The target is a bacterial TetR/AcrR family transcriptional regulator.

Target sequence: MKTEEKAPPEEKKTYRQILDAAVEVFASKGYHSTRVDDIVKSSGTSKGAFYFYFPSKEKIFLSVVDDFANRLAEALEESIEQEEQGIQRVDAALQRCLRIFGKYRYLAKIFLIQAAGIGPAFEEKRMDIHSRFAQTIKVYLDQAIEEGDIPAIDTQVASLAWMGAINEVVIRWVLTGEPEPERSLPALRTILLRSVGVSESDIQKLEATQV

Starting minibinder, the first reference: SKEYWRREFESLREEFDEIYAAIGGENNEEARSLKEMFDMLFKEFDEDDDDDPVVNRFIFLIMLFILMRLRELQ

Structure prediction before any mutation:
Amino acid sequence: MKTEEKAPPEEKKTYRQILDAAVEVFASKGYHSTRVDDIVKSSGTSKGAFYFYFPSKEKIFLSVVDDFANRLAEALEESIEQEEQGIQRVDAALQRCLRIFGKYRYLAKIFLIQAAGIGPAFEEKRMDIHSRFAQTIKVYLDQAIEEGDIPAIDTQVASLAWMGAINEVVIRWVLTGEPEPERSLPALRTILLRSVGVSESDIQKLEATQV
Amino acid sequence: SKEYWRREFESLREEFDEIYAAIGGENNEEARSLKEMFDMLFKEFDEDDDDDPVVNRFIFLIMLFILMRLRELQ
Repeated sequence: MKTEEKAPPEEKKTYRQILDAAVEVFASKGYHSTRVDDIVKSSGTSKGAFYFYFPSKEKIFLSVVDDFANRLAEALEESIEQEEQGIQRVDAALQRCLRIFGKYRYLAKIFLIQAAGIGPAFEEKRMDIHSRFAQTIKVYLDQAIEEGDIPAIDTQVASLAWMGAINEVVIRWVLTGEPEPERSLPALRTILLRSVGVSESDIQKLEATQV
Repeated sequence: SKEYWRREFESLREEFDEIYAAIGGENNEEARSLKEMFDMLFKEFDEDDDDDPVVNRFIFLIMLFILMRLRELQ
């Protein structure tokens, strides 16, 4: 068990068992057709244990959605190579975001533009995921400063500026077909690395070893 | 794996189609919009050669929210 906010004692194990069972049951039967008893039976726990952690079917459903959003964020962070240097982590995070949104046009369209059409619950999670990525960039920029790879800058402002630039370029491509990602995203990557003071030598190294 | 995710997405599609039919979805503009989003995501998954687990989780999350919204139209 990996998505942890709390210590992993027996209570944590039971919580996770119930939540994982709920994920499986909701995915197979849907929210409406799922009963608490289905989840309890699938989890191998008791009805009393269920209600201790989740007062209602609605509450466990919301917890399932939150857990899946957290797992998405964790999977994104894990897909960034465990690079040893702060600037390599910054570049890996940037490239991961650009590759996903540069390849998956419909995913990008829904996430960046059409989220309101799915509803306020999704819009809230979209904002949370978006903000978590900005914070990750800030953390890696702070590490790069500490390691001496870039000069001291306002990383809060820099991360926001990066998100704005990425959003603008991707949204225009999604809506209009231009600029095409194969051309625009390598250029944007270079612009963003320069904007935070990555040396031209380091930029050339990064460009040579990653696509 | 791609086969694991295909099974999960097909299960969500079956649930979507049942609710969509039950509410007369073709006569509901919001339901039609949700169906278009769902179908486009499934198509993007089908055409994806990479089987990227981050992307697959992303698509699954959006499909769950689409289903939740569709249920609210019932």

All structures and effects on binding described here are computed predictions, not measurements.

If F60M and F65V are made in the binder, would you call the result stronger or weaker?

Prediction: Much weaker. M60 still touches target F68. Binder F65 lies against target V65, A121, F122 and K125, whereas valine gives up A121 and K125 and picks up I118. The smaller side chain may underfill this patch, though either mutation could contribute.

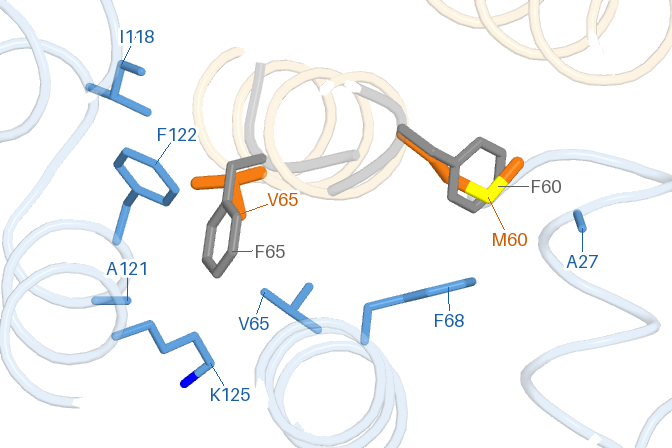
F65V and F60M near target V65, F68 and F122, with old side chains gray, new ones orange and target residues blue. Throughout, dashed lines are the polar contacts of just the one model drawn; the discussion ignores those that don't recur across predictions.

How does a mutant with E44G and F65M compare with the reference?

Prediction: It probably falls far short. No reliable bound arrangement emerges. In the reference, binder E44 hydrogen-bonds to the backbone of target R105, Y106 and L107. Glycine has no side chain to do this, but its effect cannot be separated from that of F65M.

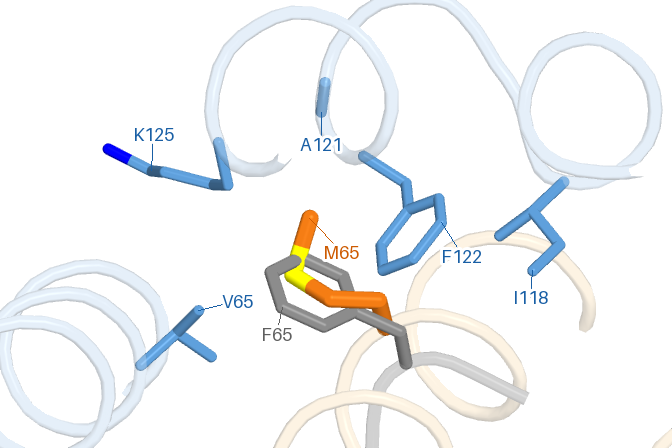
F65M beside target V65, A121, F122 and K125.

Would ordering L61R give us a better binder?

Prediction: No, a much worse one. Binder L61 rests on target F68 and A69. Arginine keeps only F68, and neighbouring binder F60, I62 and F65 each lose a contact. A long, charged side chain seems ill suited to this nonpolar surface.

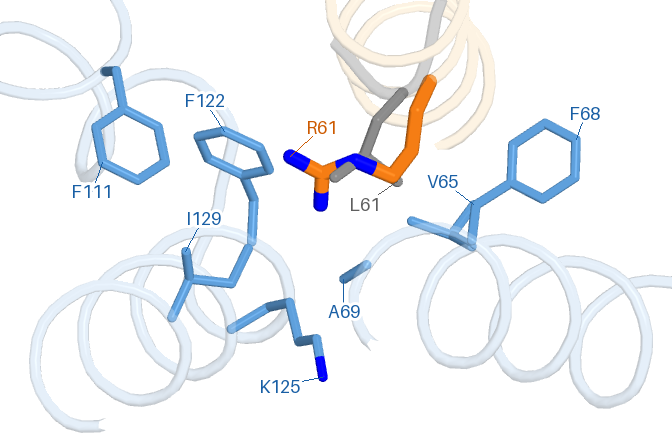
L61R among target V65, F68, A69 and F122.

Would I19T with R71M hurt the binder's grip?

Prediction: No, it should improve it, and this mutant becomes the reference. Binder position 19 has no steady target contact before or after, while M71 lies against target Y31 as arginine did. An uncharged side chain may suit that ring better, but neither mutation is tested alone.

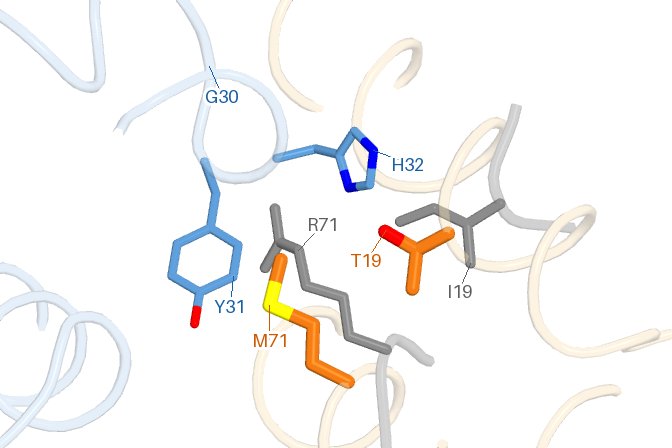
R71M and I19T with target G30, Y31 and H32.

With F58Y and I62R, is the binder stronger or weaker?

Prediction: Far weaker. The mutant cannot be placed on the target with confidence. In the reference, binder F58 sits among target L72, I100, F101, L107 and F111, and binder I62 meets target L107 and F122. Burying a hydroxyl and a charge there is plausibly costly.

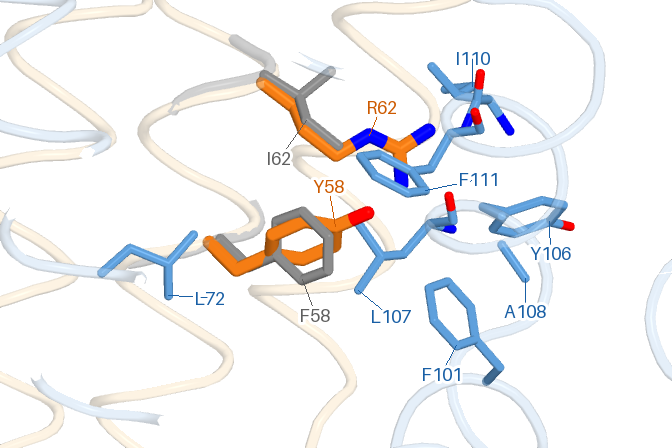
F58Y and I62R overlaid on the reference pose, near target L72, F101, L107 and F111.

How do E44N and V54D together measure up against the reference?

Prediction: They probably underperform it badly. The binding position becomes uncertain. Asparagine shortens and neutralizes the binder side chain that reaches the target backbone, while aspartate puts a charge where binder V54 touches target L76 and R96. Either could be responsible.

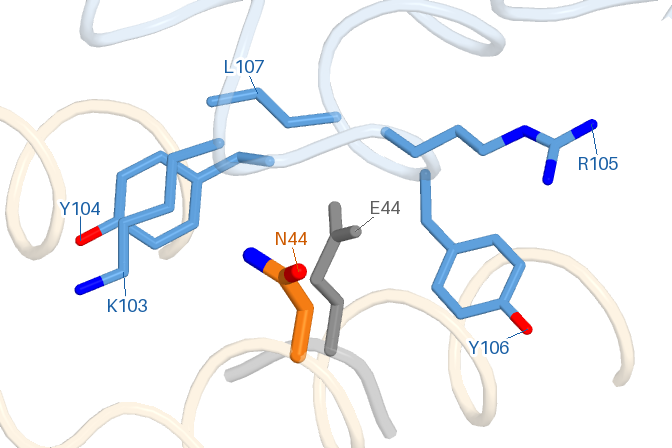
E44N beside target Y104, R105, Y106 and L107.

Would we get a better binder from F58L with L61R?

Prediction: No, a far worse one. Binder L58 keeps target L72 and L107 and adds F68, but misses I100, F101 and F111. Binder R61 comes close to the like-charged target R71. An underfilled pocket and repulsion may both contribute.

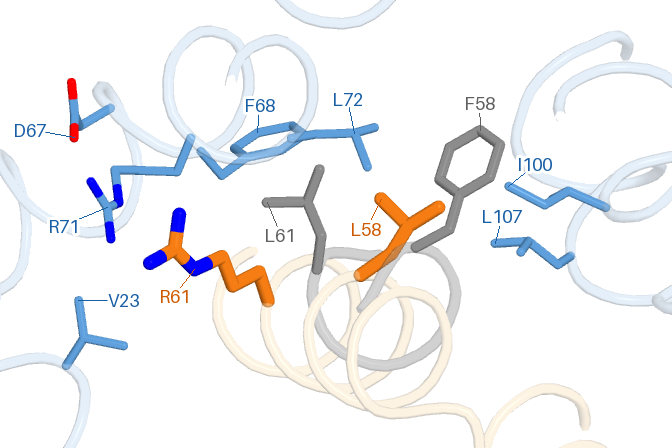
F58L and L61R near target F68, R71, L72 and L107.

Would E15L, D48T and E72P loosen the binder's hold?

Prediction: Yes, binding should weaken. Binder L15 loses glutamate's hydrogen bonds to the backbone of target Y31 and H32. Binder T48 gives up a salt bridge to target K103 and a hydrogen bond to Y104. P72 removes a like charge near target E58, but proline may disturb the end of the binder's third helix.

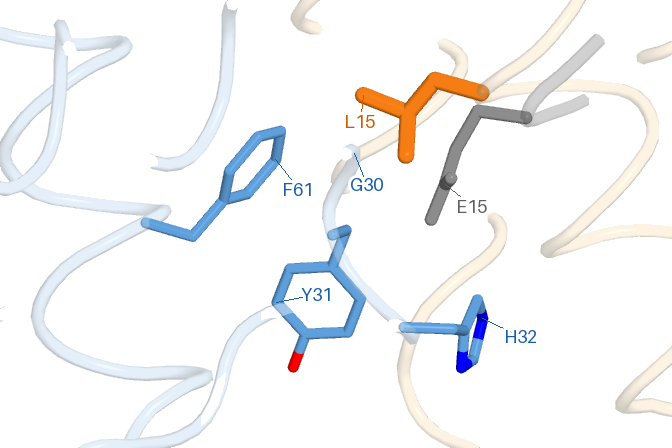
E15L beside target G30, Y31 and H32.

Does F60Q make a stronger or a weaker binder?

Prediction: Weaker. Glutamine still touches target F68, but binder W5 and R57 no longer do. A polar amide is probably a poorer partner for that ring than phenylalanine.

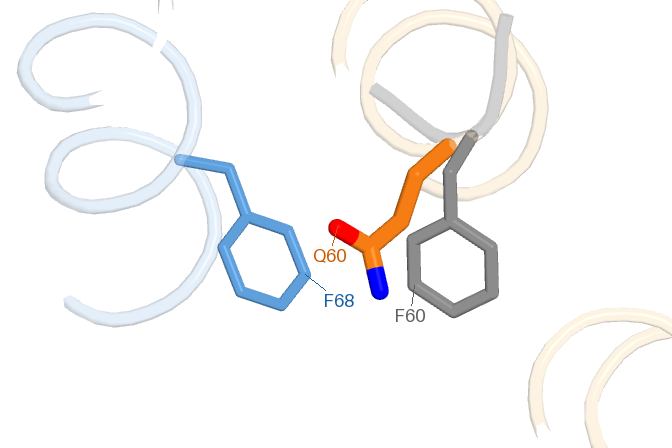
F60Q next to target F68.

Where do R57F and L64K leave the binder relative to the reference?

Prediction: Probably behind it. Binder position 57 touches target F68 either way. Binder L64 spans target F61, V65 and F68, while lysine retains only F61. Lost nonpolar packing is a reasonable explanation, though R57F may share the blame.

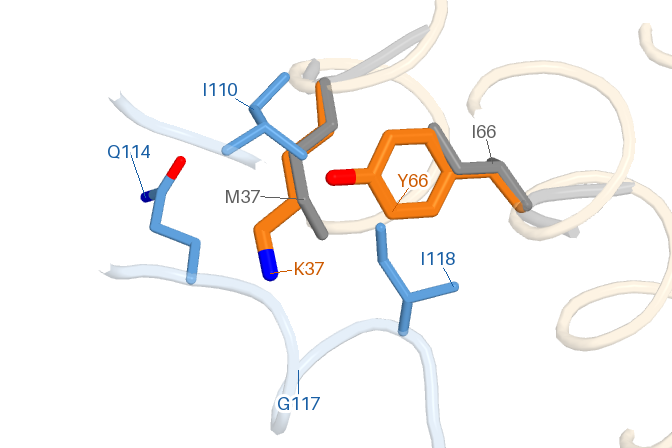
L64K near target F61, V65 and F68.

Is a mutant with M37K and I66Y a better one to order?

Prediction: No, it is much worse. It finds no dependable pose. In the reference, binder M37 contacts target I110 and I118, and binder I66 also meets I118. These isoleucines may tolerate a charge or a bulky ring poorly.

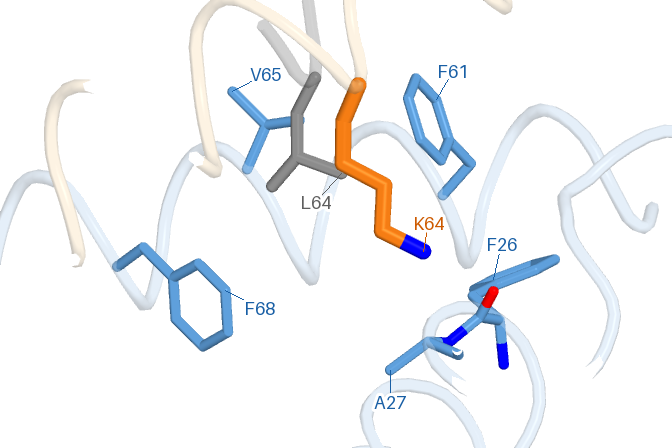
M37K and I66Y overlaid on the reference pose, near target I110, Q114 and I118.

Would E8F cost the binder any grip?

Prediction: No, binding should improve, and E8F joins the reference. Binder E8 has no stable target contact, whereas phenylalanine reaches target A27. The first helix appears to gain a nonpolar foothold, and binder E15 also adds a hydrogen bond to target H32.

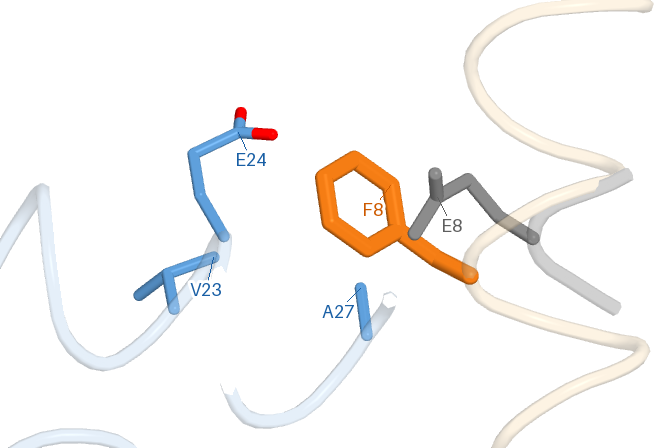
E8F beside target V23, E24 and A27.

If we make E15D, M40Q and R57L, is the result stronger or weaker?

Prediction: Stronger, so all three carry forward. Binder D15 preserves the hydrogen bonds to the backbone of target Y31 and H32, and Q40 stays against target Y106. R57L removes a positive charge near target R71, keeps contact with R71 and L72, and adds F68. Relieved repulsion is plausible, but no mutant isolates it.

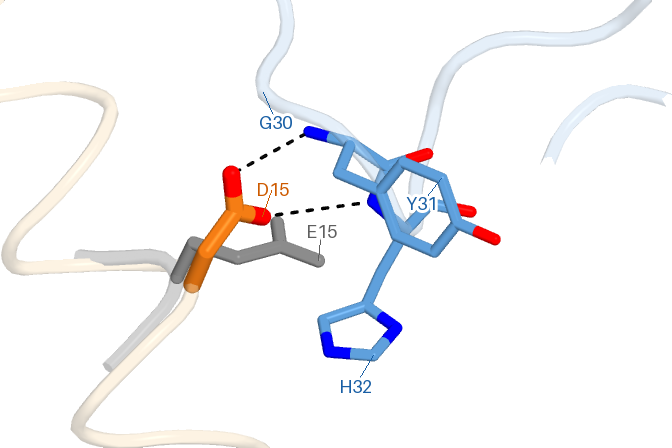
E15D with target G30, Y31 and H32.

How does the binder fare with E44D and L61I?

Prediction: It probably underperforms the reference. Binder D44 still hydrogen-bonds to the backbone of target Y106 and L107 but loses R105, suggesting that length matters as well as charge. Binder I61 keeps target F68 and A69 and adds L72, though its branched shape could carry its own cost.

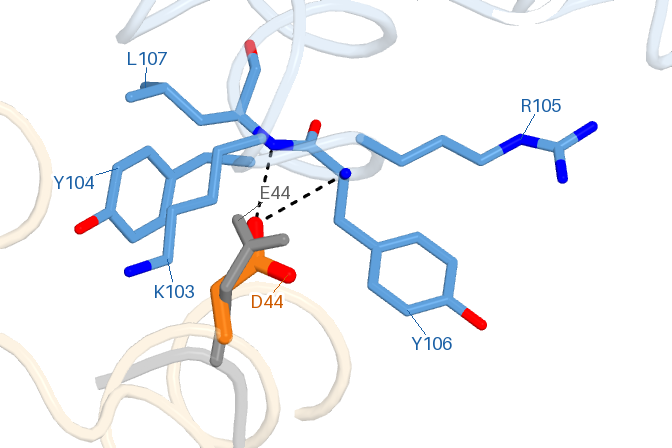
E44D near target R105, Y106 and L107.

Would F58L alone give us a better binder than we have now?

Prediction: No, a worse one. Leucine holds on to target L72, L107 and F111 but falls short of I100 and F101. Being hydrophobic is apparently not enough, as this pocket seems to favor the ring's reach.

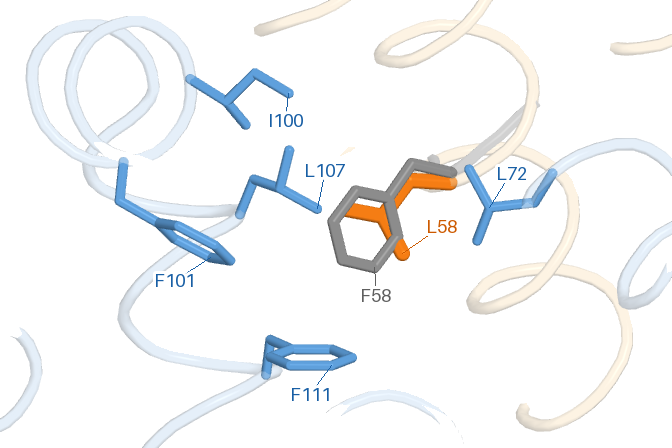
F58L among target L72, I100, F101, L107 and F111.

Would E44G by itself hurt binding?

Prediction: Yes, severely. Glycine only grazes target Y106, losing the packing against Y104 and the hydrogen bonds to the backbone of R105, Y106 and L107. Binder L41 and I62 also slip off target L107. With no other mutation present, this points to binder E44 as an anchor.

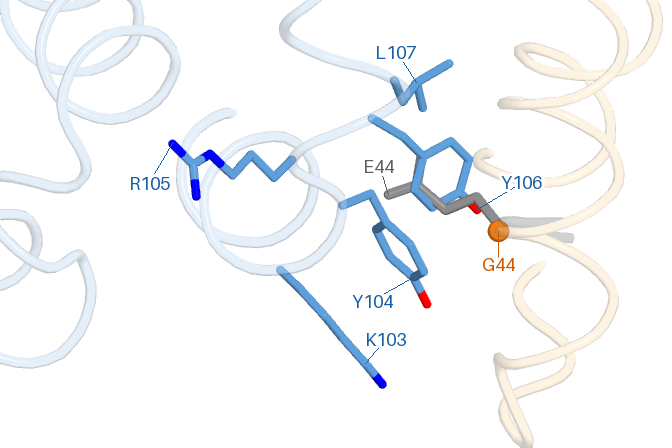
E44G beside target Y104, R105, Y106 and L107.

Would you call a mutant with F58W, L61Y and I62Y stronger or weaker?

Prediction: Weaker. Binder W58 adds target L76, Y61 adds target L72 and F122, and Y62 trades target F111 for I110. Meanwhile binder V54, I59 and F65 lose contacts. The larger rings may crowd their neighbours, though the contacts alone do not settle it.

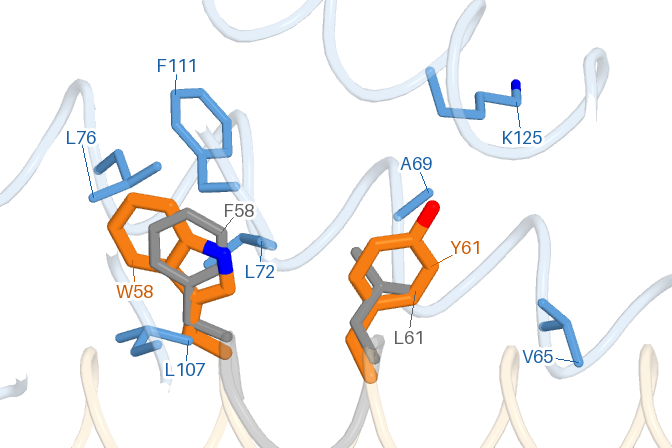
F58W and L61Y near target A69, L72, L76 and F111.

How does E18D compare with the reference?

Prediction: It probably matches it, and the reference keeps E18. Glutamate rests against target H32, while the shorter aspartate only brushes it, so this contact seems to contribute little.

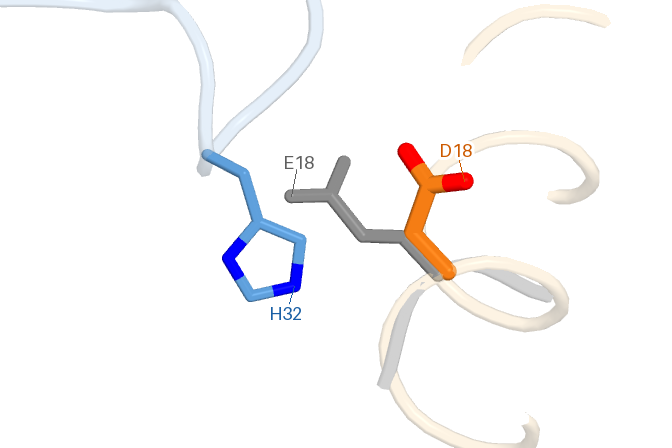
E18D next to target H32.

The best design carries E8F, E15D, I19T, M40Q, R57L and R71M. Its interface is modelled with confidence, and it is predicted to bind far better than the start.

Final sequence: SKEYWRRFFESLREDFDETYAAIGGENNEEARSLKEMFDQLFKEFDEDDDDDPVVNLFIFLIMLFILMRLMELQ

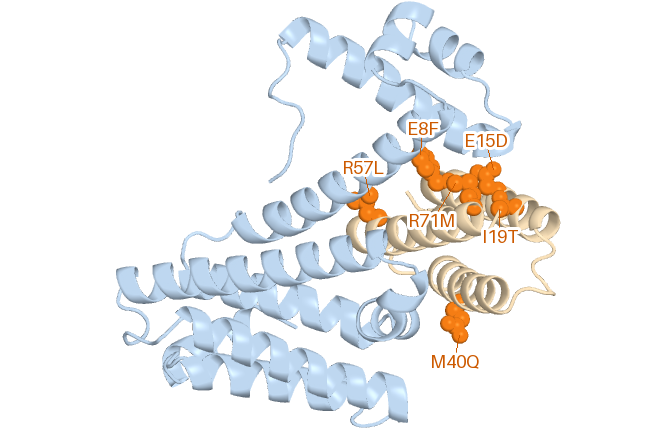
The final complex, with the target pale blue, the binder pale orange and side chains that differ from the start as orange spheres.

What, then, does this target want? The predictions favor a nonpolar face on the binder's third helix: phenylalanine at 58 in the pocket lined by target L72, I100, F101, L107 and F111, and F60 and L61 against target F68. Binder V54, L57, I62, L64, F65, I66 and M71 extend that face, although the evidence for them comes from combined mutations.

Around this core, they favor glutamate at binder position 44, reaching the backbone of target R105 to L107, and phenylalanine at 8 against target A27. More tentatively, they favor an acidic residue at binder position 15 for the backbone of target Y31 and H32, and an acidic loop facing target K103 and R96.

They argue against removing the side chain of binder E44, shrinking F58, making position 60 polar, placing charges in the nonpolar core, especially at 61, or enlarging several core residues at once.